# Redesigning a minibinder against a Paenimyroides histidine kinase

The target is a histidine kinase from Paenimyroides, possibly just one domain of it. Every structure and change in binding described here is computed, not measured.

Target sequence: MHLAHIAFPENHYKLNIQIDDYSLANTSIEFRSELIRVIQEAFTNIIKHAKASQVDLWIYREIGKLCVVIKDNGKGMASGSKQNTMGIGNMKARLKKFEADFVLNSDDTGVEITISIPENTIKRNHETADL

The starting minibinder, 70 residues long: MPDRAQLQAILKDNRIRLGAAETDKPIVFKARKIDEVPDDLGDLLPGRSRATLSFIKEIIRDFAEAVRDQ

Computed backbone of the complex, before any changes:
Amino acid sequence: MHLAHIAFPENHYKLNIQIDDYSLANTSIEFRSELIRVIQEAFTNIIKHAKASQVDLWIYREIGKLCVVIKDNGKGMASGSKQNTMGIGNMKARLKKFEADFVLNSDDTGVEITISIPENTIKRNHETADL
Amino acid sequence: MPDRAQLQAILKDNRIRLGAAETDKPIVFKARKIDEVPDDLGDLLPGRSRATLSFIKEIIRDFAEAVRDQ
């Protein structure tokens, strides 16, 4: 679990990643693959629309769930209808089998996507396990 | 829903609990193209599982692609 700060100076972007060592422990390959695609969609939408210079990604565990937070430091969305154009519907559909819950908060300091996934839906089983 | 201060407290507690002091320094690299993202992330973030490192590597790659296509 350590903070990774990645700078893209020619594009004026920074990516900060904080994932503790146990957040992804005992998770299925299928879940991790789908989560990566959701995060990719979020990155694309933030970079395309938010006029941000920094994106933060946090992945941590709470009681009974895995939490994923994606936050930018941009100006946020101009209207609430833009939440549907962030691709949140596609992200929800992608994680629906894991019973994920999505909360989108937007104001003039940025956009924050919070995803809560029940721990029992993402567990690795012996047929799909890697370490 | 945790606010930012609660998130930082949770992450700090996990860091302390997990004994992560050797890796507190951030990794800084420049990526102008996707092929400039290090393939050997494990040397930069020692002590993490293969699954976690693979995940972080894909996240960095995806971000670099999104930024480049800007």

The binder rests its second helix on a largely hydrophobic surface. Its F55 sits among target I19, L24, R32, L35, I36, I39 and I59, while its F63 meets a cluster including target Y13, L15 and F43. Its first strand lies against target W58 and Y60, and its third against target H5, I6 and P9. All substitutions are in the binder.

Variant 1. R to H at position 32, with F to R at position 63, comes out far behind the starting design in the prediction. The binder's loop arginine had formed a salt bridge with target E10. The variant cannot be placed reliably, so its contacts are unknown, but a charge in the hydrophobic site of binder F63 is plausibly costly.

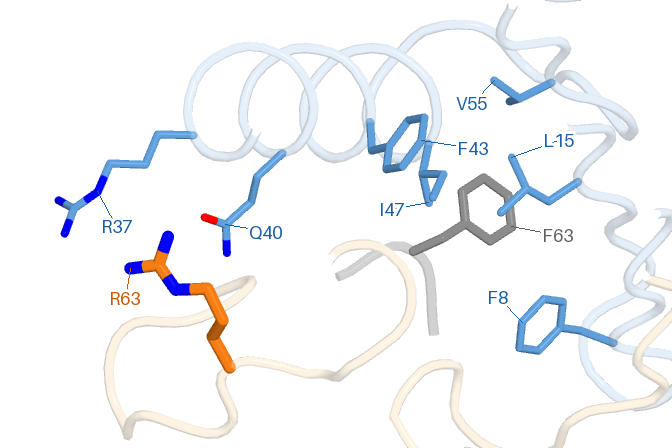
F to R at position 63, laid onto the earlier pose, with the old side chain gray, the new one orange and target residues, including F8, L15 and F43, blue. Here and below, any dashes link polar atoms that lie close in one sampled model; the text follows the consensus of the predictions, so the two can differ.

Variant 2. A to V at positions 9 and 51 makes binding far more likely by the model, and this becomes the running best. The pose shifts. Previously without a stable contact, position 9 now packs against target L15 and hydrogen-bonds to its backbone, as paired strands do. In the helix, position 51 goes from grazing target R32 to packing against it. Valine's preference for strands may encourage the pairing, though either substitution could be responsible.

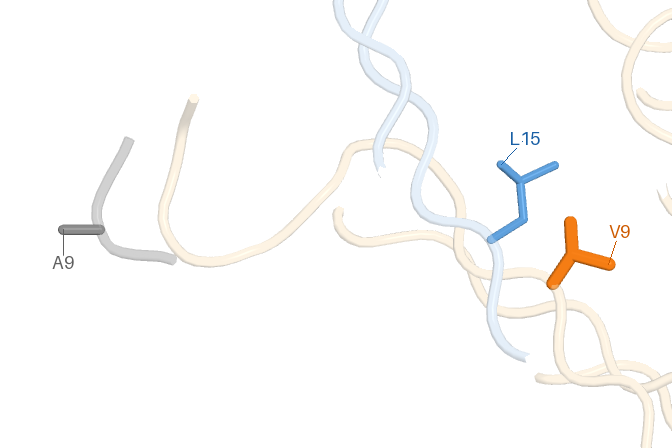
A to V at position 9 beside target L15, with the old binder laid onto the new pose.

Variant 3. With I to W at position 10 and D to M at position 62, the prediction falls far behind the running best. Strand position 10 loses its light touch on target Y13 and K14. Helix position 62 trades target F43 for I36 and I39 as the binder moves. The bulky tryptophan may fit the paired strand poorly.

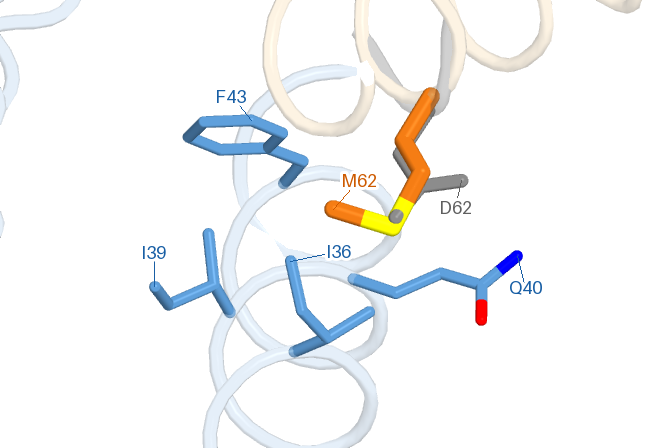
D to M at position 62, with target I36, I39, Q40 and F43.

Variant 4. Two helix substitutions, I to L at position 60 and D to T at position 62, come out behind in the prediction. Position 60 only brushes target I17 either way, while position 62 keeps target Q40 but loses F43. Threonine branches close to the backbone, which may suit the helix poorly.

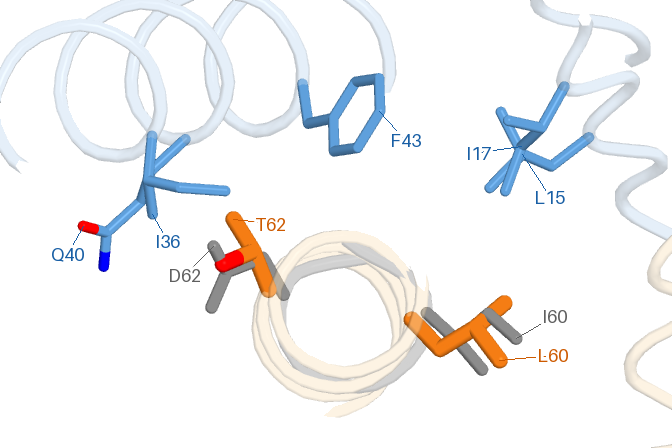
D to T at position 62 and I to L at position 60, with target I17, Q40 and F43.

Variant 5. L to M at position 7 and F to M at position 63 leave the design far less likely to bind, by the model. Position 7 retains its backbone bond and packing with target I17. Position 63 loses target K14 and V55 and gains I47, suggesting that a flexible hydrophobic chain cannot stand in for the ring.

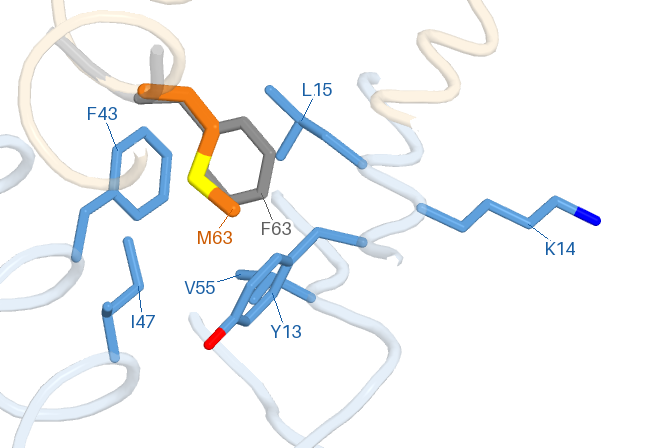
F to M at position 63 among target Y13, K14, L15, F43, I47 and V55.

Variant 6. The model puts F to L at position 63, with A to S at position 66, far behind. In a shifted pose, leucine only skims target L15 and F43, and serine gives up alanine's packing on target F43. Both changes probably loosen this end of the helix.

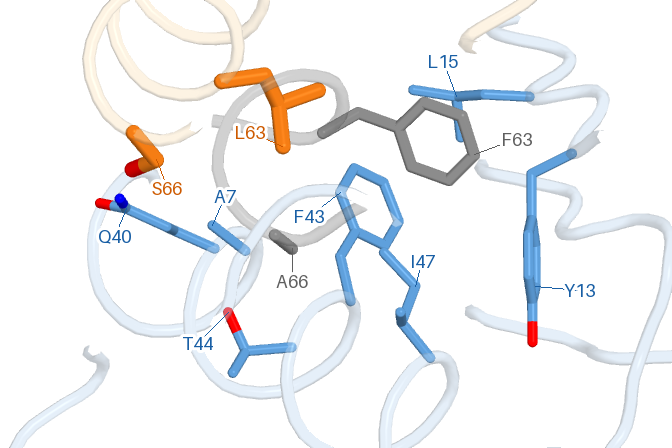
F to L at position 63 and A to S at position 66, near target L15, Q40 and F43.

Variant 7. F to I at position 55 and F to V at position 63 come out behind in the prediction. Of the broad pocket around position 55, only target I36 stays in contact. Valine reaches target L15, F43 and I47 but loses Y13, K14 and V55. The smaller side chains seem to underfill both sites.

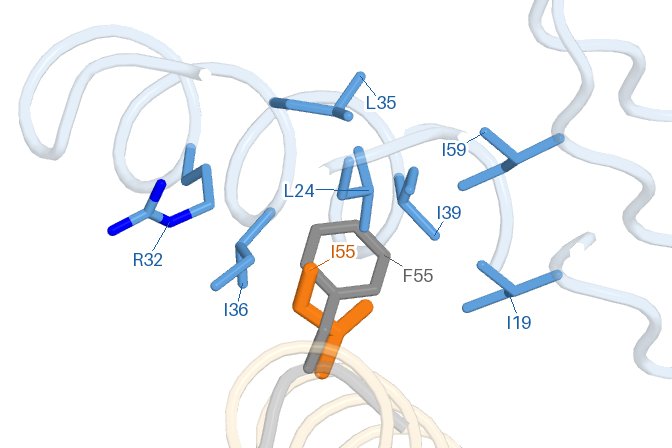
F to I at position 55, with target I19, L24, R32, L35, I36, I39 and I59.

Variant 8. A to S at position 5 plus F to E at position 63 is far less likely to bind, by the model. The binder moves, and position 5 leaves target N16. Glutamate hydrogen-bonds to target Y13, apparently poor compensation for the ring's hydrophobic packing.

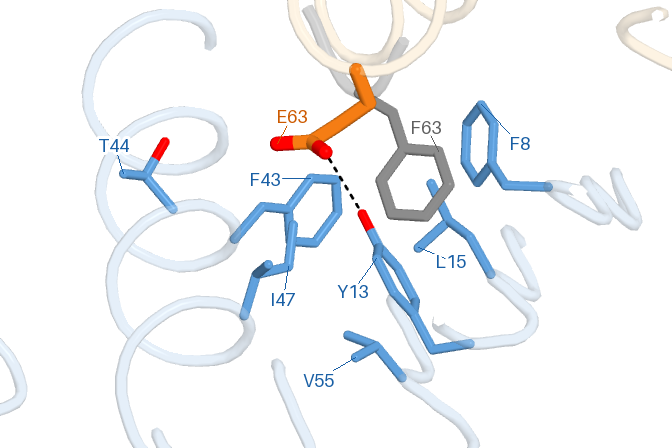
F to E at position 63, with target Y13, L15, F43 and I47.

Variant 9. L to V at position 11 and R to M at position 48 come out ahead in the prediction, and both carry forward. Position 11 keeps its backbone bond to target Y13, while loop position 48 swaps a salt bridge with target D21 for packing. Binder D3 and A5 gain backbone bonds to target D21 and I19, and binder R4 gains a salt bridge with target D20. The longer strand pairing may explain the gain.

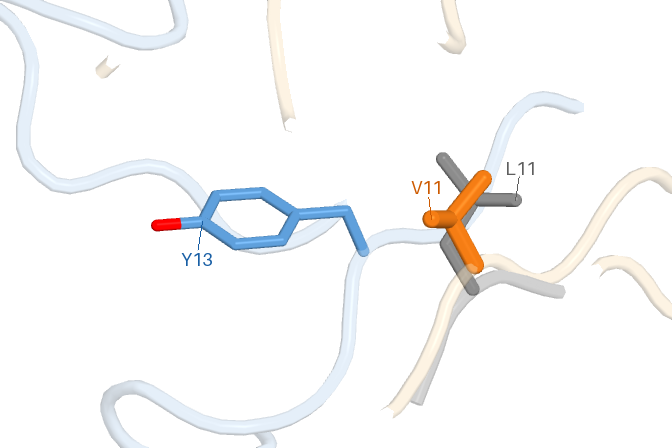
L to V at position 11 beside target Y13.

Variant 10. Combining L to F at position 7 with D to L at position 13 drops the design far behind in the prediction. Position 7 leaves its backbone partner, target I17, to pack on target Y13, and loop position 13 moves from near target N11 to D21. The strand now pairs in a different register, a likely cause of the loss.

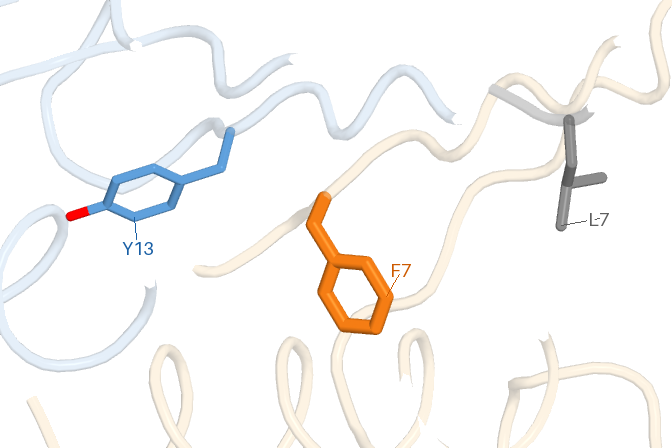
L to F at position 7 near target Y13, with the old binder laid onto the new pose.

Variant 11. M to S at position 1 and K to E at position 25 finish about level in the prediction, so the running best stays. Neither position holds a lasting contact with the target before or after, which fits the result.

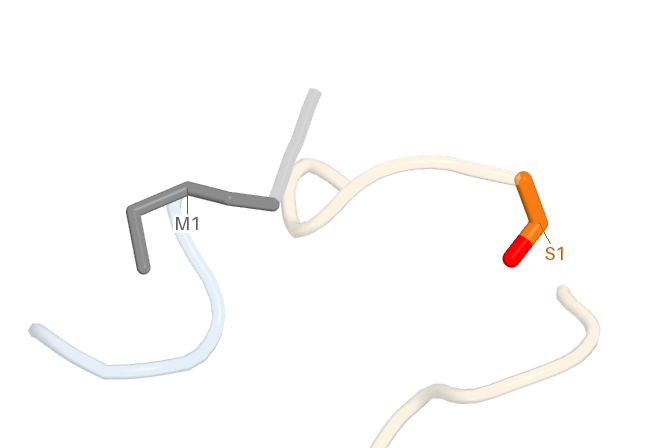
M to S at position 1, with the old binder laid onto the new pose and no target residue close enough to draw.

Variant 12. D to H at position 3, with Q to L at position 8, leaves predicted binding essentially unchanged and is not kept. Histidine preserves the backbone bond to target D21, which needs no particular side chain. Position 8 loses its hydrogen bond to target N16 and loosens against K14, apparently at little cost.

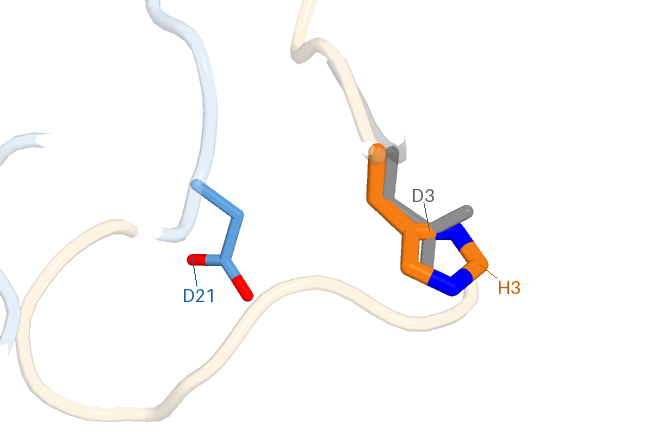
D to H at position 3 beside target D21.

Variant 13. V to R at position 11 and M to L at position 48 make binding far less likely, by the model. Leucine still packs on target D21, but arginine loses the backbone bond to target Y13. The pose shifts, and binder D3 and A5 come unpaired too, so the strand seems the likelier source of trouble.

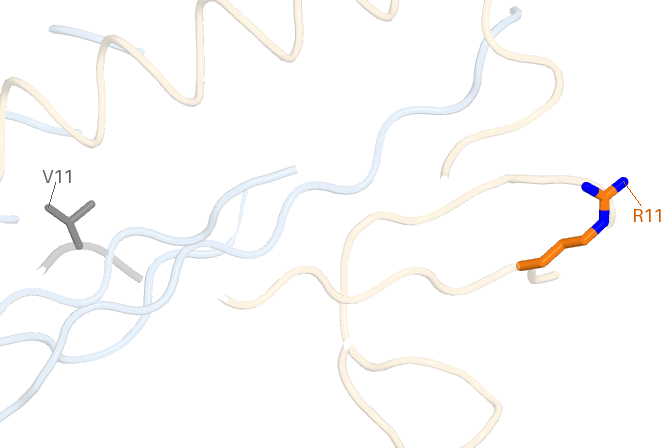
V to R at position 11, with the old binder laid onto the new pose and no target residue in range.

Variant 14. M to S at position 1, now with P to A at position 26, comes out ahead in the prediction and becomes the running best. Neither position has a steady target contact in either design, so the contacts do not explain the gain. Removing proline might help the binder's third strand fold.

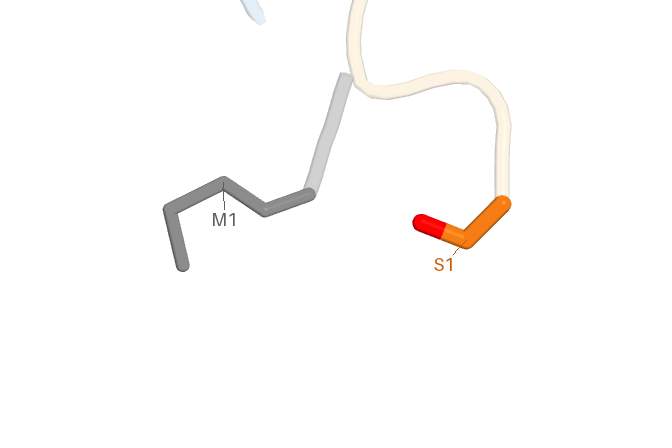
M to S at position 1, with the old binder overlaid on the new pose and no target residue nearby.

Variant 15. M to H at position 48 and D to A at position 62 make the design more likely to bind, by the model, and both are kept. Histidine turns packing on target D21 into a hydrogen bond. Alanine touches target Q40 and F43 as aspartate did, but favors helices and puts no charge beside the aromatic ring. Either could account for the gain.

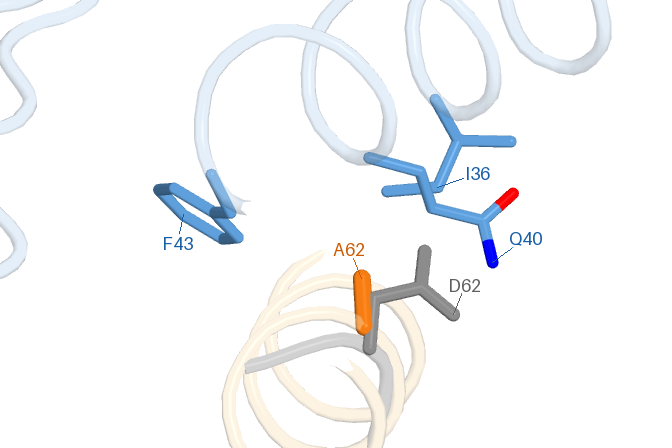
D to A at position 62, with target I36, Q40 and F43.

Variant 16. The prediction places A to K at position 5, with D to S at position 13, far behind. Position 5 gives up its backbone bond to target I19 and lands on Y13, while position 13 loses its faint contact with target N11. The strand has slid into another register, apparently a less favorable one.

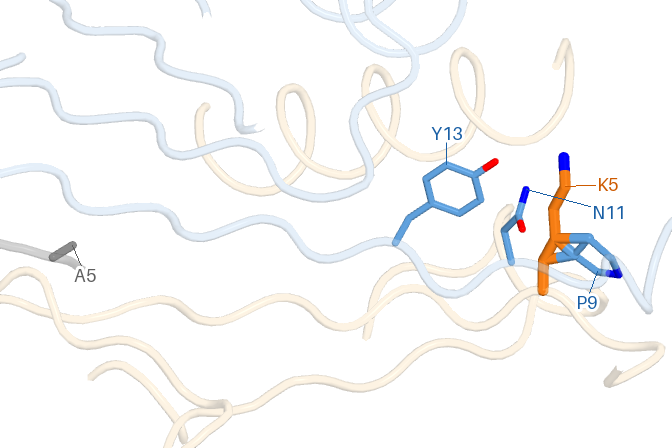
A to K at position 5 near target P9, N11 and Y13, with the old binder laid onto the new pose.

Variant 17. V to K at position 9 and I to M at position 10 come out far behind in the prediction. Valine had paired with and packed on target L15, and isoleucine had rested on target K14. In the shifted pose neither replacement holds a contact. Charged lysine is probably a poor neighbor for that leucine, though its effect is not isolated.

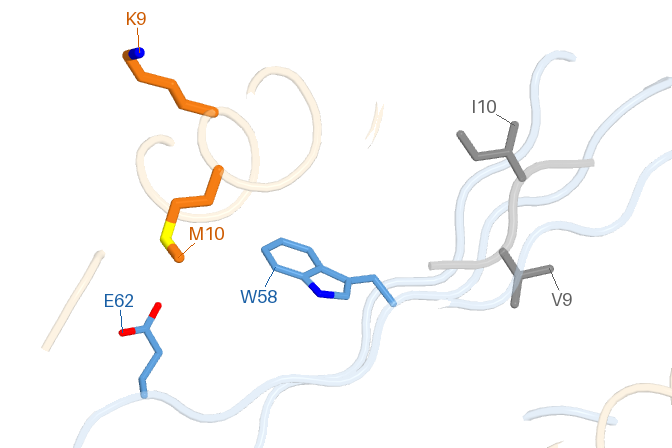
V to K at position 9 and I to M at position 10, with target W58 and E62 and the old binder laid onto the new pose.

Variant 18. F to L at position 55 and E to I at position 58 leave binding less likely, by the model. Position 58 packs on target I36 either way. Leucine keeps target L24 and I36 but loses R32, L35, I39 and I59, again suggesting that this pocket needs the larger ring.

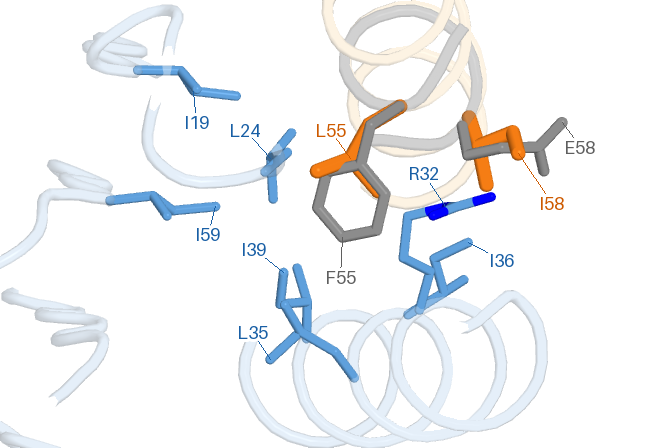
F to L at position 55 and E to I at position 58, with target L24, R32, L35, I36, I39 and I59.

The best design overall is variant 15, far ahead of the start in the prediction and with a confidently modelled interface. It carries M to S at position 1, A to V at positions 9 and 51, L to V at position 11, P to A at position 26, R to H at position 48 and D to A at position 62.

Final sequence: SPDRAQLQVIVKDNRIRLGAAETDKAIVFKARKIDEVPDDLGDLLPGHSRVTLSFIKEIIRAFAEAVRDQ

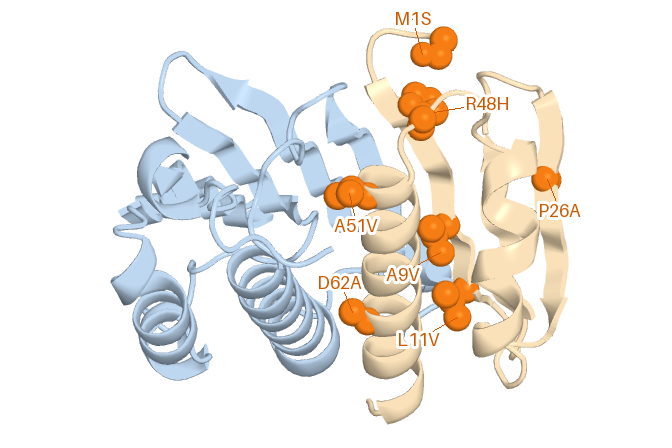
The final complex, with the target pale blue, the binder pale orange and side chains that differ from the start as orange spheres.

Against this target, the predictions favor a paired strand working alongside a hydrophobic helix. Binder positions 3, 5, 7, 9 and 11 bond through the backbone to target D21, I19, I17, L15 and Y13, respectively. Modest nonpolar side chains suit this strand, as in binder A5, L7, V9, I10 and V11. Variants that put lysine, arginine or an aromatic ring at one of those five positions all shift the pose and fall far behind.

On the helix, the predictions favor phenylalanine at position 55, against target L24, L35, I36 and I39, and at position 63, against target Y13, L15 and F43. Every variant replacing either ring falls behind. The best design also has alanines at positions 62 and 66 beside target F43, valine at 51 against target R32, and a hydrogen-bonding histidine at loop position 48 facing target D21. Because the substitutions come in pairs, each preference is an inference, but the predictions consistently favor keeping both rings and avoiding changes that knock the strand out of register.